# Side-chain replacements in a minibinder against a STAS/SEC14 domain-containing protein

The target was a STAS/SEC14 domain-containing protein from Bacillales.

Target sequence: MAKFETKIKDDVFYFKYLEMAATVEEAKEQAAFVKSELSKPGIKKFLNDNSHIKTVAKPEVSEIWGELMEWVASNVDKNATITPSVTLKMQLNRLSKKAGTYESVRAFTDLDQALAFIGAPDFKM

Starting binder sequence: SYKYFLFIADDDGDDGDGSDEDEDYIFFNAFERYLRRLLRAAGNYSNAELVDKLETLLYYLDGQFAGSKNPEILRLYRRLRRRIRRLIRRYRQ

Predicted complex (target, then binder):
């Protein structure tokens, strides 16, 4: 069963998590895949959709995604994360503010606001 | 860094006024609610599963608060940390 879905349109790479990685190896493969897709010519924006995630990531998985997100902040023009939780939105945005990346990396609970932030208001899921 | 990927399934509050102090209390209360819900559901888990979940919660709690400069937040954090550590010891027996 697929644990994630993807779509590329224009300069946007869309990644939707359906189920959290169960192992460190799986998380590393997923992070490498995302980094590879974001490195393609013409891709400038990352739309990361966590709206279906209902579990807490294991520390090792969280660290792998955190390293990916540091690379994203330095290599992608804009990243929006969609989260089902206002509290998690606040936590993620505080992380971006502390890392000095809030101008290009933000979290949202609302899809339209996420799309507006990355400059892709007509993006269709 | 981006070490936090925490899901808290009790999102019924507003964003507050945006001050760091108000956010810290909101975050702390969310950790307490998560722990309370986990313990109410403890019968659904083996001890090993509970220990894993408690260690995960502790990881995120430490990441959120260990560096706080607010003395009252640090006191609340240390009290919750001690409680979680005691629960981990209990369930490992």
């Amino acid at each position: 069963m697929a644990k994630f879905e993807t779509k590329i349109k224009d300069d946007v790479f869309y990644f939707k998590y359906l189920e959290m990685a169960a192992t460190v190896e799986e998380a590393k493969e997923q992070a490498a895949f995302v980094k590879s897709e974001l490195s393609k010519p013409g891709i400038k924006k990352f739309l990361n959709d966590n709206s279906h995630i209902k579990t807490v990531a294991k520390p090792e998985v969280s660290e792998i995604w955190g390293e990916l997100m540091e690379w994203v902040a330095s290599n992608v023009d804009k990243n929006a994360t969609i989260t089902p939780s206002v509290t998690l939105k606040m936590q993620l945005n505080r992380l971006s503010k502390k890392a000095g990346t809030y101008e290009s990396v933000r979290a949202f609970t609302d899809l339209d606001q996420a799309l507006a932030f990355i400059g892709a208001p007509d993006f269709k899921m | 860094s981006y070490k936090y990927f925490l899901f808290i399934a009790d999102d019924d509050g507003d964003d507050g006024d945006g001050s760091d102090e108000d956010e810290d209390y909101i975050f702390f209360n969310a950790f307490e609610r998560y722990l309370r819900r986990l313990l109410r559901a403890a019968g659904n888990y083996s001890n090993a599963e509970l220990v894993d979940k408690l260690e995960t919660l502790l990881y995120y709690l430490d990441g959120q608060f260990a560096g706080s400069k607010n003395p009252e937040i640090l006191r609340l954090y240390r009290r919750l940390r001690r409680r979680i550590r005691r629960l981990i010891r209990r369930y490992r027996q």

All structures and binding outcomes here were computed, and none was measured.

## Variant 1: Y2->W, F7->L, D24->Y, Y34->W

Computed binding went down sharply with these four replacements. In the binder's first helix, Y24 traded aspartate's salt bridge with target R94 for a hydrogen bond and packing, while W34 still lay against target V56. In the binder's N-terminal loop, W2 reached target L95, S96 and V105, and L7 left target K54, T55 and P84 for M20 and A57. No single replacement could be blamed, and the starting design remained the running best.

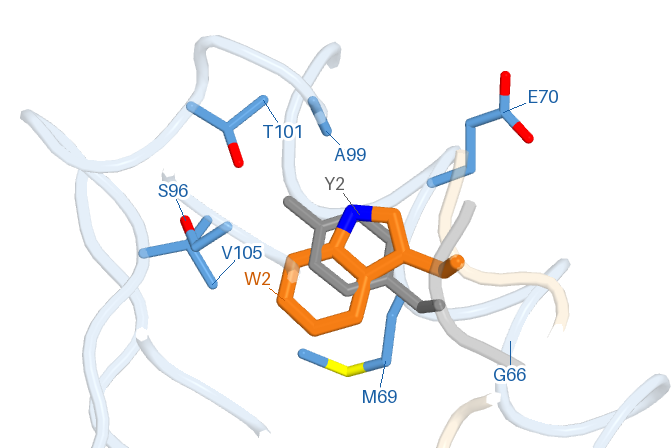
Binder Y2->W with target G66, M69, E70 and V105, showing the old side chain in gray, the new one in orange and target residues in blue. In every panel, a dashed line is a polar contact in that particular model; some don't hold up in repeat predictions, and the text doesn't count them.

## Variant 2: L6->F, F7->Y, A30->G, Y60->F

This set sent computed binding far down. In the binder's second helix, F60 kept its packing against target V56 and S62 but lacked the hydroxyl that had bonded to the backbone of target A57. Binder F6 settled on target V56, binder Y7 shifted to target I53, and binder G30 lost a faint contact with target T87. The missing hydrogen bond and a helix-loosening glycine were both plausible costs.

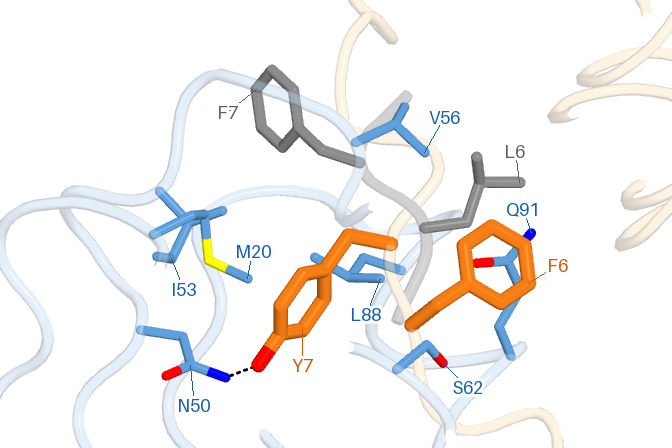
Binder F7->Y and L6->F with target I53, V56, L88 and Q91.

## Variant 3: F7->N

With F7->N alone, computed binding went down. The binder's phenylalanine had rested against target K54, T55 and P84, whereas asparagine packed against target I53 and hydrogen-bonded to its backbone. The new bond apparently did not make up for the ring's broad surface.

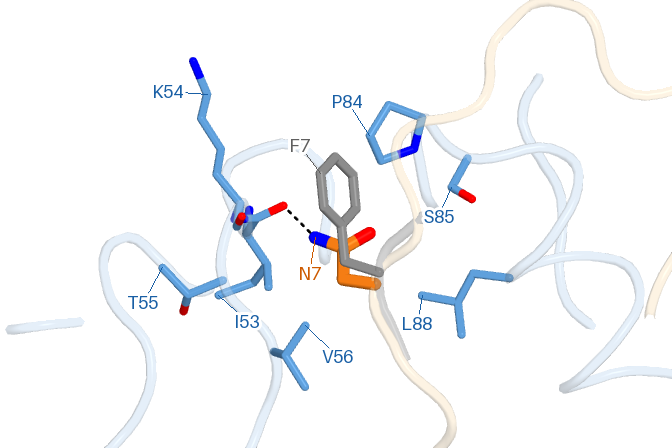
Binder F7->N beside target I53, K54, T55 and P84.

## Variant 4: F7->L, D11->F, F27->T, Y60->V

Computed binding went down steeply for this combination. The binder could not be placed reliably, so its new contacts were unknown. The replacements removed side chains that had hydrogen-bonded to target T87 and A57, along with the rings of binder F7 and F27, the latter of which had covered target T87, M90, Q91 and R94.

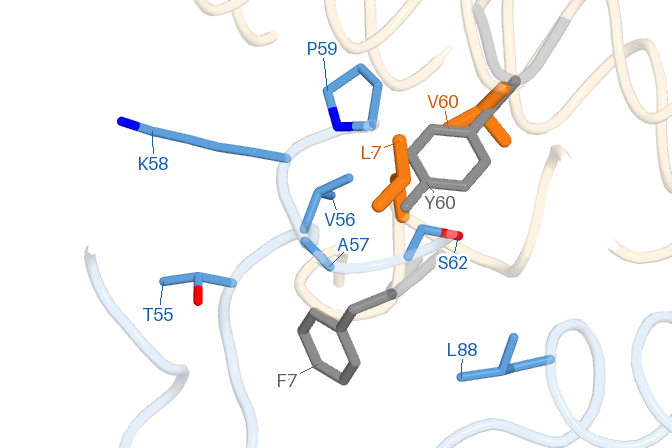
Binder F7->L and Y60->V, laid onto the earlier design's pose, near target T55, V56, A57 and S62.

## Variant 5: F7->E

Glutamate at binder position 7 brought computed binding down. It only grazed the target loop from I53 to V56, and the salt bridge between binder E23 and target R94 also disappeared. A flexible, charged side chain seemed a poor substitute for ring packing, even with target K54 nearby.

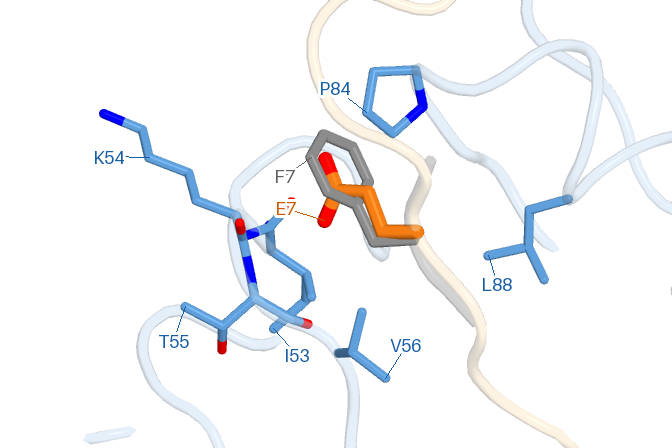
Binder F7->E with target I53, K54, T55 and V56.

## Variant 6: F5->P, G13->V

Computed binding went up with this pair, which was carried into the running best. Neither phenylalanine nor proline at binder position 5 held a steady target contact, and binder V13 merely brushed target V86 and T87, where glycine had brushed V86. The contacts did not explain the gain. Both replacements restrict backbone motion, so a stiffer loop was one possible reason.

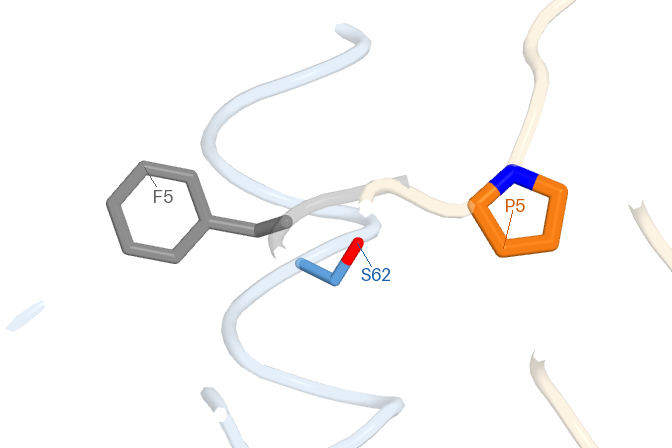
Binder F5->P near target S62, with the old binder laid onto the new pose.

## Variant 7: Y2->F, P5->D, I8->L, Y60->L

Against the new running best, these replacements drove computed binding far down. No dependable pose emerged. Beforehand, binder Y2 had only skimmed the target and binder I8 had packed against target I53. Losing the proline may have mattered, as may placing leucine at binder position 60, where it could not supply the hydrogen bond to target A57.

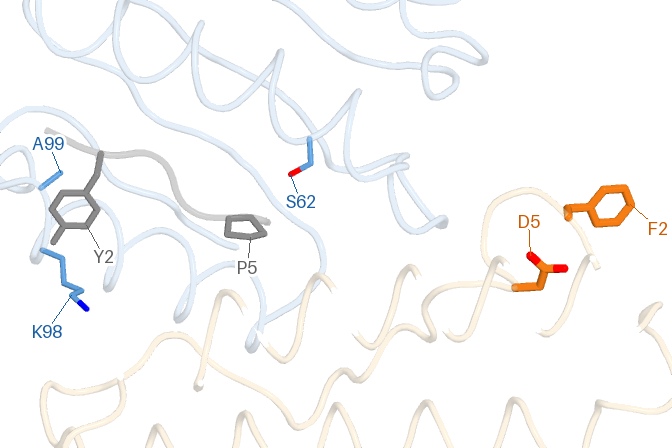
Binder Y2->F and P5->D, laid onto the earlier design's pose, with target S62, K98 and A99.

## Variant 8: V13->F, D20->L

Together, V13->F and D20->L took computed binding down. Binder D20, in the first helix, had held target R94 through a salt bridge, a backbone hydrogen bond and packing, of which leucine kept only the packing. Binder F13 scarcely reached target T87 despite its size. The lost charge pairing was a likely cost, though it was not tested alone.

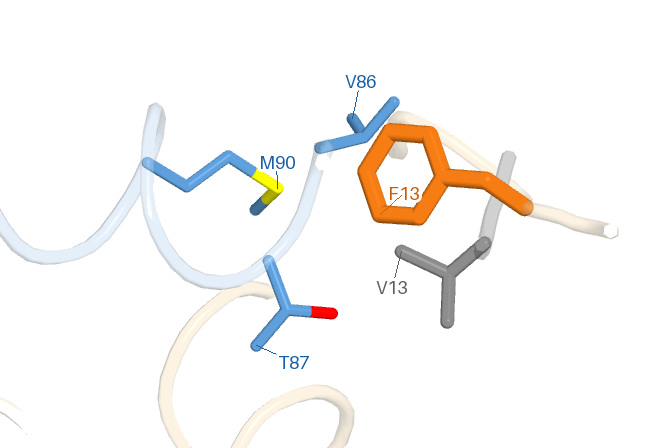
Binder V13->F beside target V86, T87 and M90.

## Variant 9: F7->Q, I8->M, F27->T, F31->T

Computed binding went down by a wide margin with this set. Binder T27 still met target M90 and Q91 and hydrogen-bonded to R94, but lost the ring's packing against T87 and R94. Binder Q7 took over the contact with target I53 from position 8, while binder T31 stayed marginal. A salt bridge formed between binder D20 and target K97, but binder E23 lost its bridge to target R94. The new polar contacts apparently could not replace the nonpolar surface removed.

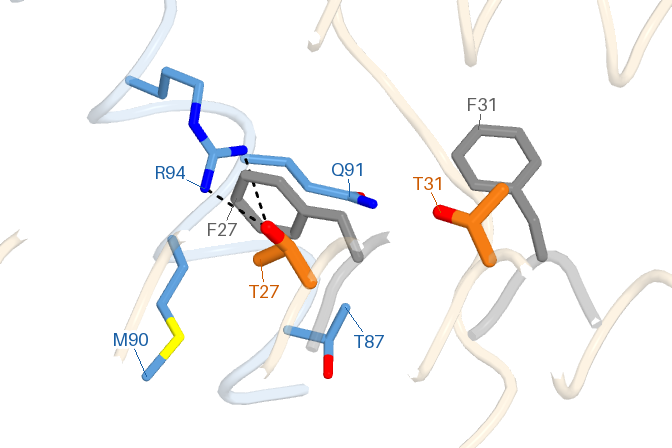
Binder F27->T and F31->T facing target T87, M90, Q91 and R94.

## Variant 10: F7->Y, D10->G, F27->Q, F31->T

These four replacements pushed computed binding sharply down. Binder Q27 hydrogen-bonded to target Q91 and the backbone of T87 but no longer covered M90 or R94. Binder Y7 touched the target only lightly, and binder G10 and T31 had no lasting contact. The result again suggested, without isolating it, a need for nonpolar packing at position 27.

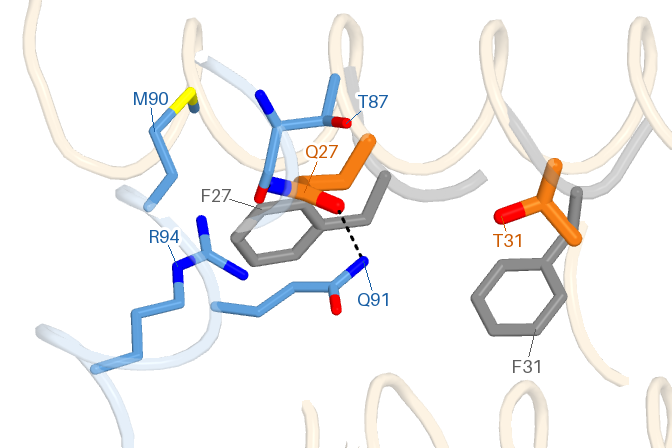
Binder F27->Q and F31->T with target T87, M90, Q91 and R94.

## Variant 11: Y4->E, F7->E

With glutamates at binder positions 4 and 7, computed binding went far down. The variant had no trustworthy pose. In the running best, Y4 had no steady target contact and F7 only skimmed target V56, L88 and Q91, so the old contacts explained little. Adding negative charge to an already acidic loop may have changed its shape.

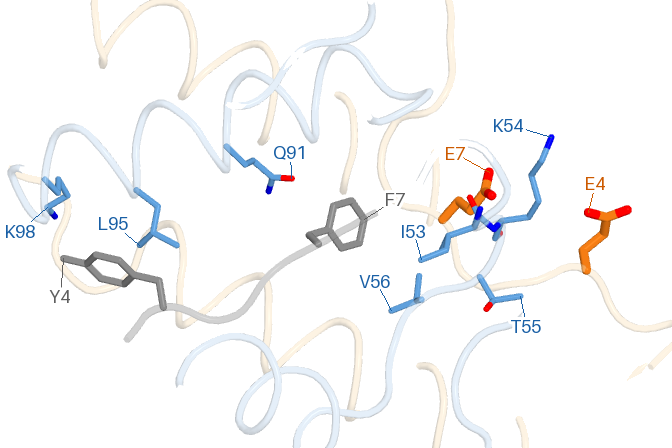
Binder Y4->E and F7->E, laid onto the earlier design's pose, near target K54, V56, Q91 and L95.

## Variant 12: I8->V, F27->I, F31->Y, Y60->H

This combination moved computed binding up, and all four replacements joined the running best. Binder I27 preserved packing against target M90, Q91 and R94. Binder Y31 packed against and hydrogen-bonded to target Q91, which phenylalanine had hardly reached. Binder H60 gave up packing against target V56 and S62 but kept the bond to the A57 backbone, while binder V8 let go of target I53.

Elsewhere, binder K3 met target E63 and the backbone of binder L6 bonded to target Q91, although binder E23 and Q64 lost polar contacts. Adding a hydroxyl at position 31 while keeping position 27 nonpolar plausibly helped, but the credit belonged to the set.

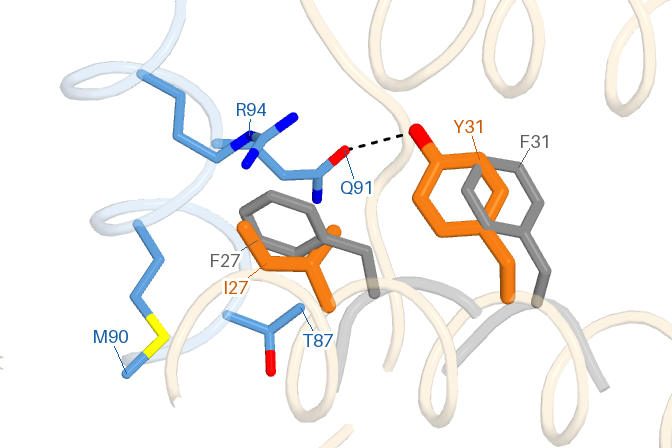
Binder F27->I and F31->Y facing target T87, M90, Q91 and R94.

## Variant 13: G18->Y

With G18->Y alone, computed binding went up, making this the running best. Glycine in the binder's loop had made no steady contact, whereas tyrosine lay against target M90, and aromatic rings generally pair well with methionine. Binder E23 also regained its salt bridge to target R94 and binder D15 bonded to target T109, while some contacts faded, including the bridge from binder D20 to target K97. Covering more of M90 was the simplest explanation.

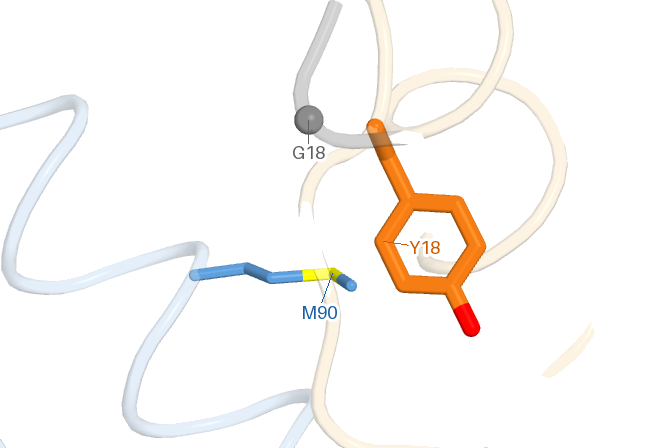
Binder G18->Y beside target M90.

## Variant 14: F7->I

Isoleucine at binder position 7 sent computed binding down. In the running best, F7 packed against target K54, but I7 made only glancing contact with target V56 and L88. Binder A30 also came away from target T87. Being hydrophobic was apparently not enough at position 7.

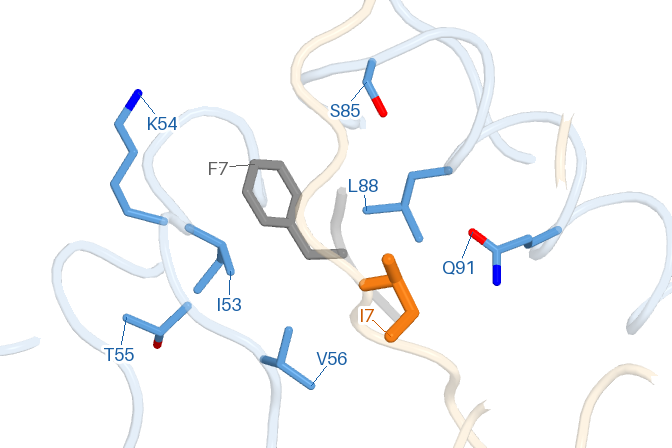
Binder F7->I with target K54, V56 and L88.

## Variant 15: Y4->F, P5->F, E23->D, D24->E

Computed binding went down heavily with these replacements. By this stage, binder Y4 hydrogen-bonded to target N50 and, through its backbone, to S62, while packing against S62, W65 and L92. Binder P5 nestled among target L88, Q91, L92 and L95. The phenylalanines sat elsewhere, F4 on target M69 and F5 on target Y17 and W65, which suggested a rearranged loop. Binder E24 kept its salt bridge to target R94, but the shorter D23 did not.

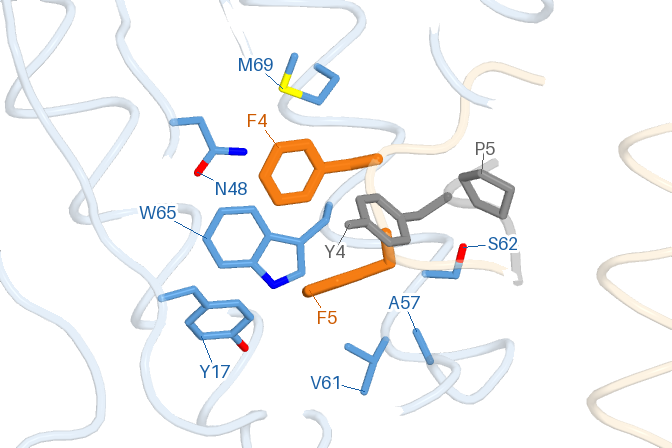
Binder Y4->F and P5->F with target Y17, S62, W65 and M69.

## Variant 16: V13->F, Y34->W

Enlarging both side chains took computed binding far down. Each kept its partner, binder F13 on target V86 and binder W34 on target V56, so the local contacts did not explain the drop. The extra bulk may have shifted the binder, since its K3 and A30 lost their packing against target E63 and T87 as new loop contacts appeared.

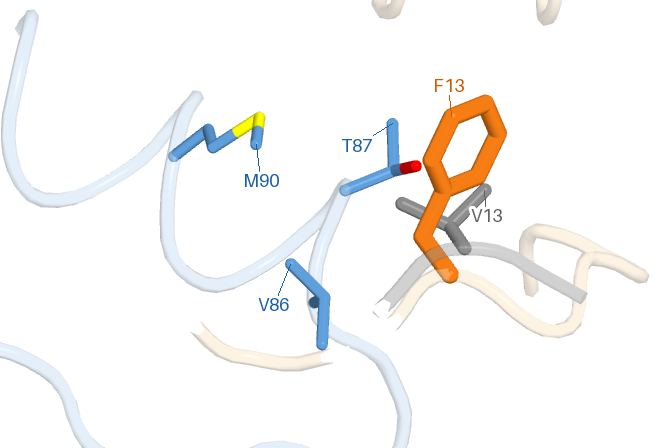
Binder V13->F near target V86, T87 and M90.

## Variant 17: F7->L

Computed binding went down when leucine replaced binder F7. The side chain packed against target V56 instead of K54, and binder K3 lost both its packing and its salt bridge with target E63. The flat ring may have helped to position the surrounding loop.

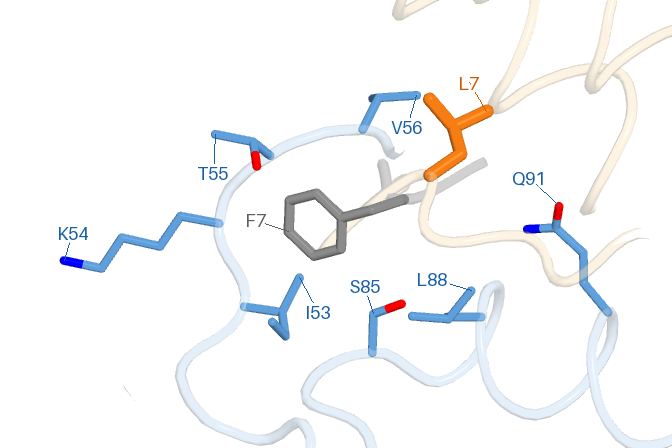
Binder F7->L beside target K54, T55 and V56.

## Variant 18: A30->N

A30->N, in the binder's first helix, moved computed binding down. Asparagine packed against target T87 as alanine had, but binder D52 lost its salt bridge with target K58. The local contact gave no clear reason, although asparagine generally suits a helix less well than alanine.

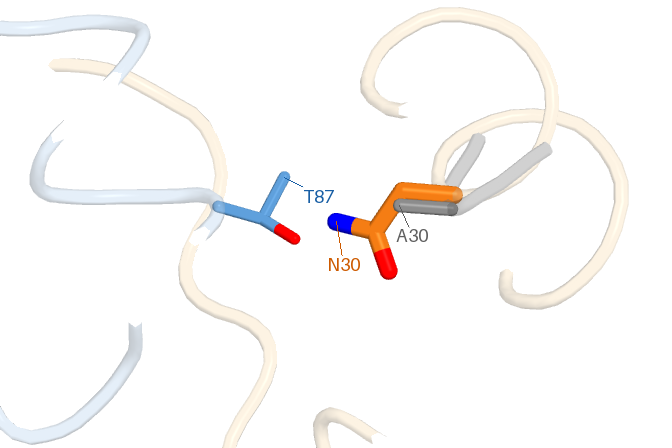
Binder A30->N next to target T87.

## Variant 19: S1->K, K3->T, Y59->T, H60->M

With this set, computed binding went steeply down. Binder Y59 had packed against target P59 and S62 and bonded to E63, and binder H60 had bonded to the target's A57 backbone. Neither successor held a steady contact. Binder T3 lost the salt bridge to target E63, while K1 remained peripheral. A weakened grip by both the second helix and the loop probably outweighed the backbone hydrogen bonds gained elsewhere.

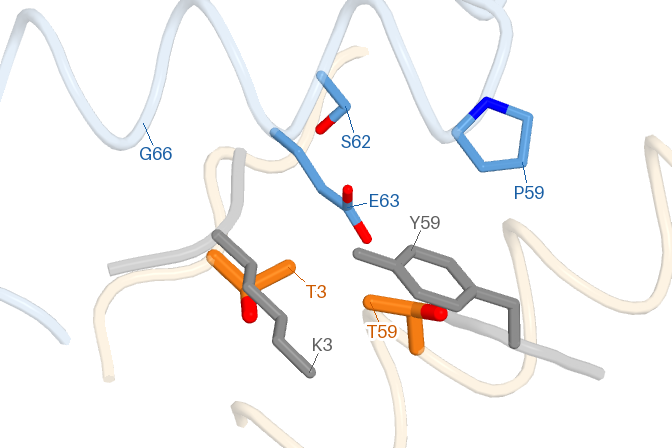
Binder K3->T and Y59->T with target P59, S62, E63 and G66.

## The overall best design

Variant 13 was the overall best, carrying F5->P, I8->V, G13->V, G18->Y, F27->I, F31->Y and Y60->H. Its computed binding was far above that of the starting design, and its interface was predicted with confidence.

Final binder sequence: SYKYPLFVADDDVDDGDYSDEDEDYIIFNAYERYLRRLLRAAGNYSNAELVDKLETLLYHLDGQFAGSKNPEILRLYRRLRRRIRRLIRRYRQ

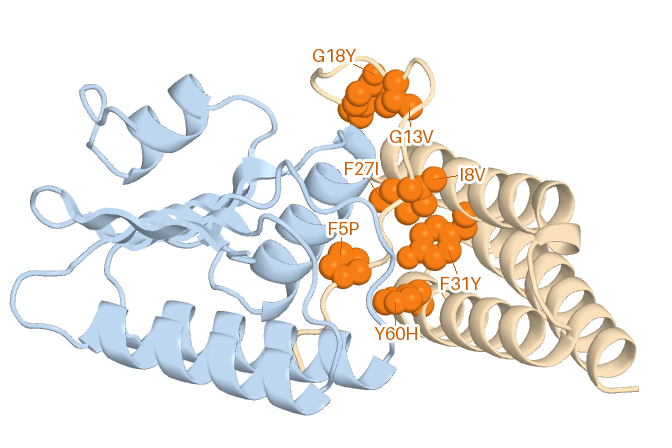
The whole final complex, with the target in pale blue, the binder in pale orange and side chains that differ from the start as orange spheres.

## What this target wants from a binder

Along the target helix bearing T87, M90, Q91 and R94, the predictions favored nonpolar packing bordered by polar partners. On the binder, that meant an aromatic residue at 18, hydrophobic ones at 26 and 27, a small alanine at 30 and a hydrogen-bonding tyrosine at 31, with acidic D20, E23 and D24 around target R94. Only Y18 was shown to help on its own.

Across target V56 to E63, the predictions favored tyrosines at binder positions 34 and 59, lysine at 3, and a side chain at 60 able to bond to the target's A57 backbone, such as histidine or tyrosine. The binder's loop fared best with Y4 reaching target N50 and W65, P5 against target L88 and L92, and phenylalanine at 7, where every single replacement tried lowered computed binding.

The predictions disfavored polar residues at binder position 27, purely nonpolar ones at 60, extra bulk at 13 and 34, and the loss of salt bridges to target R94 or E63. These warnings came mostly from combined replacements, so they were less certain than the preferences at positions 7, 18 and 30.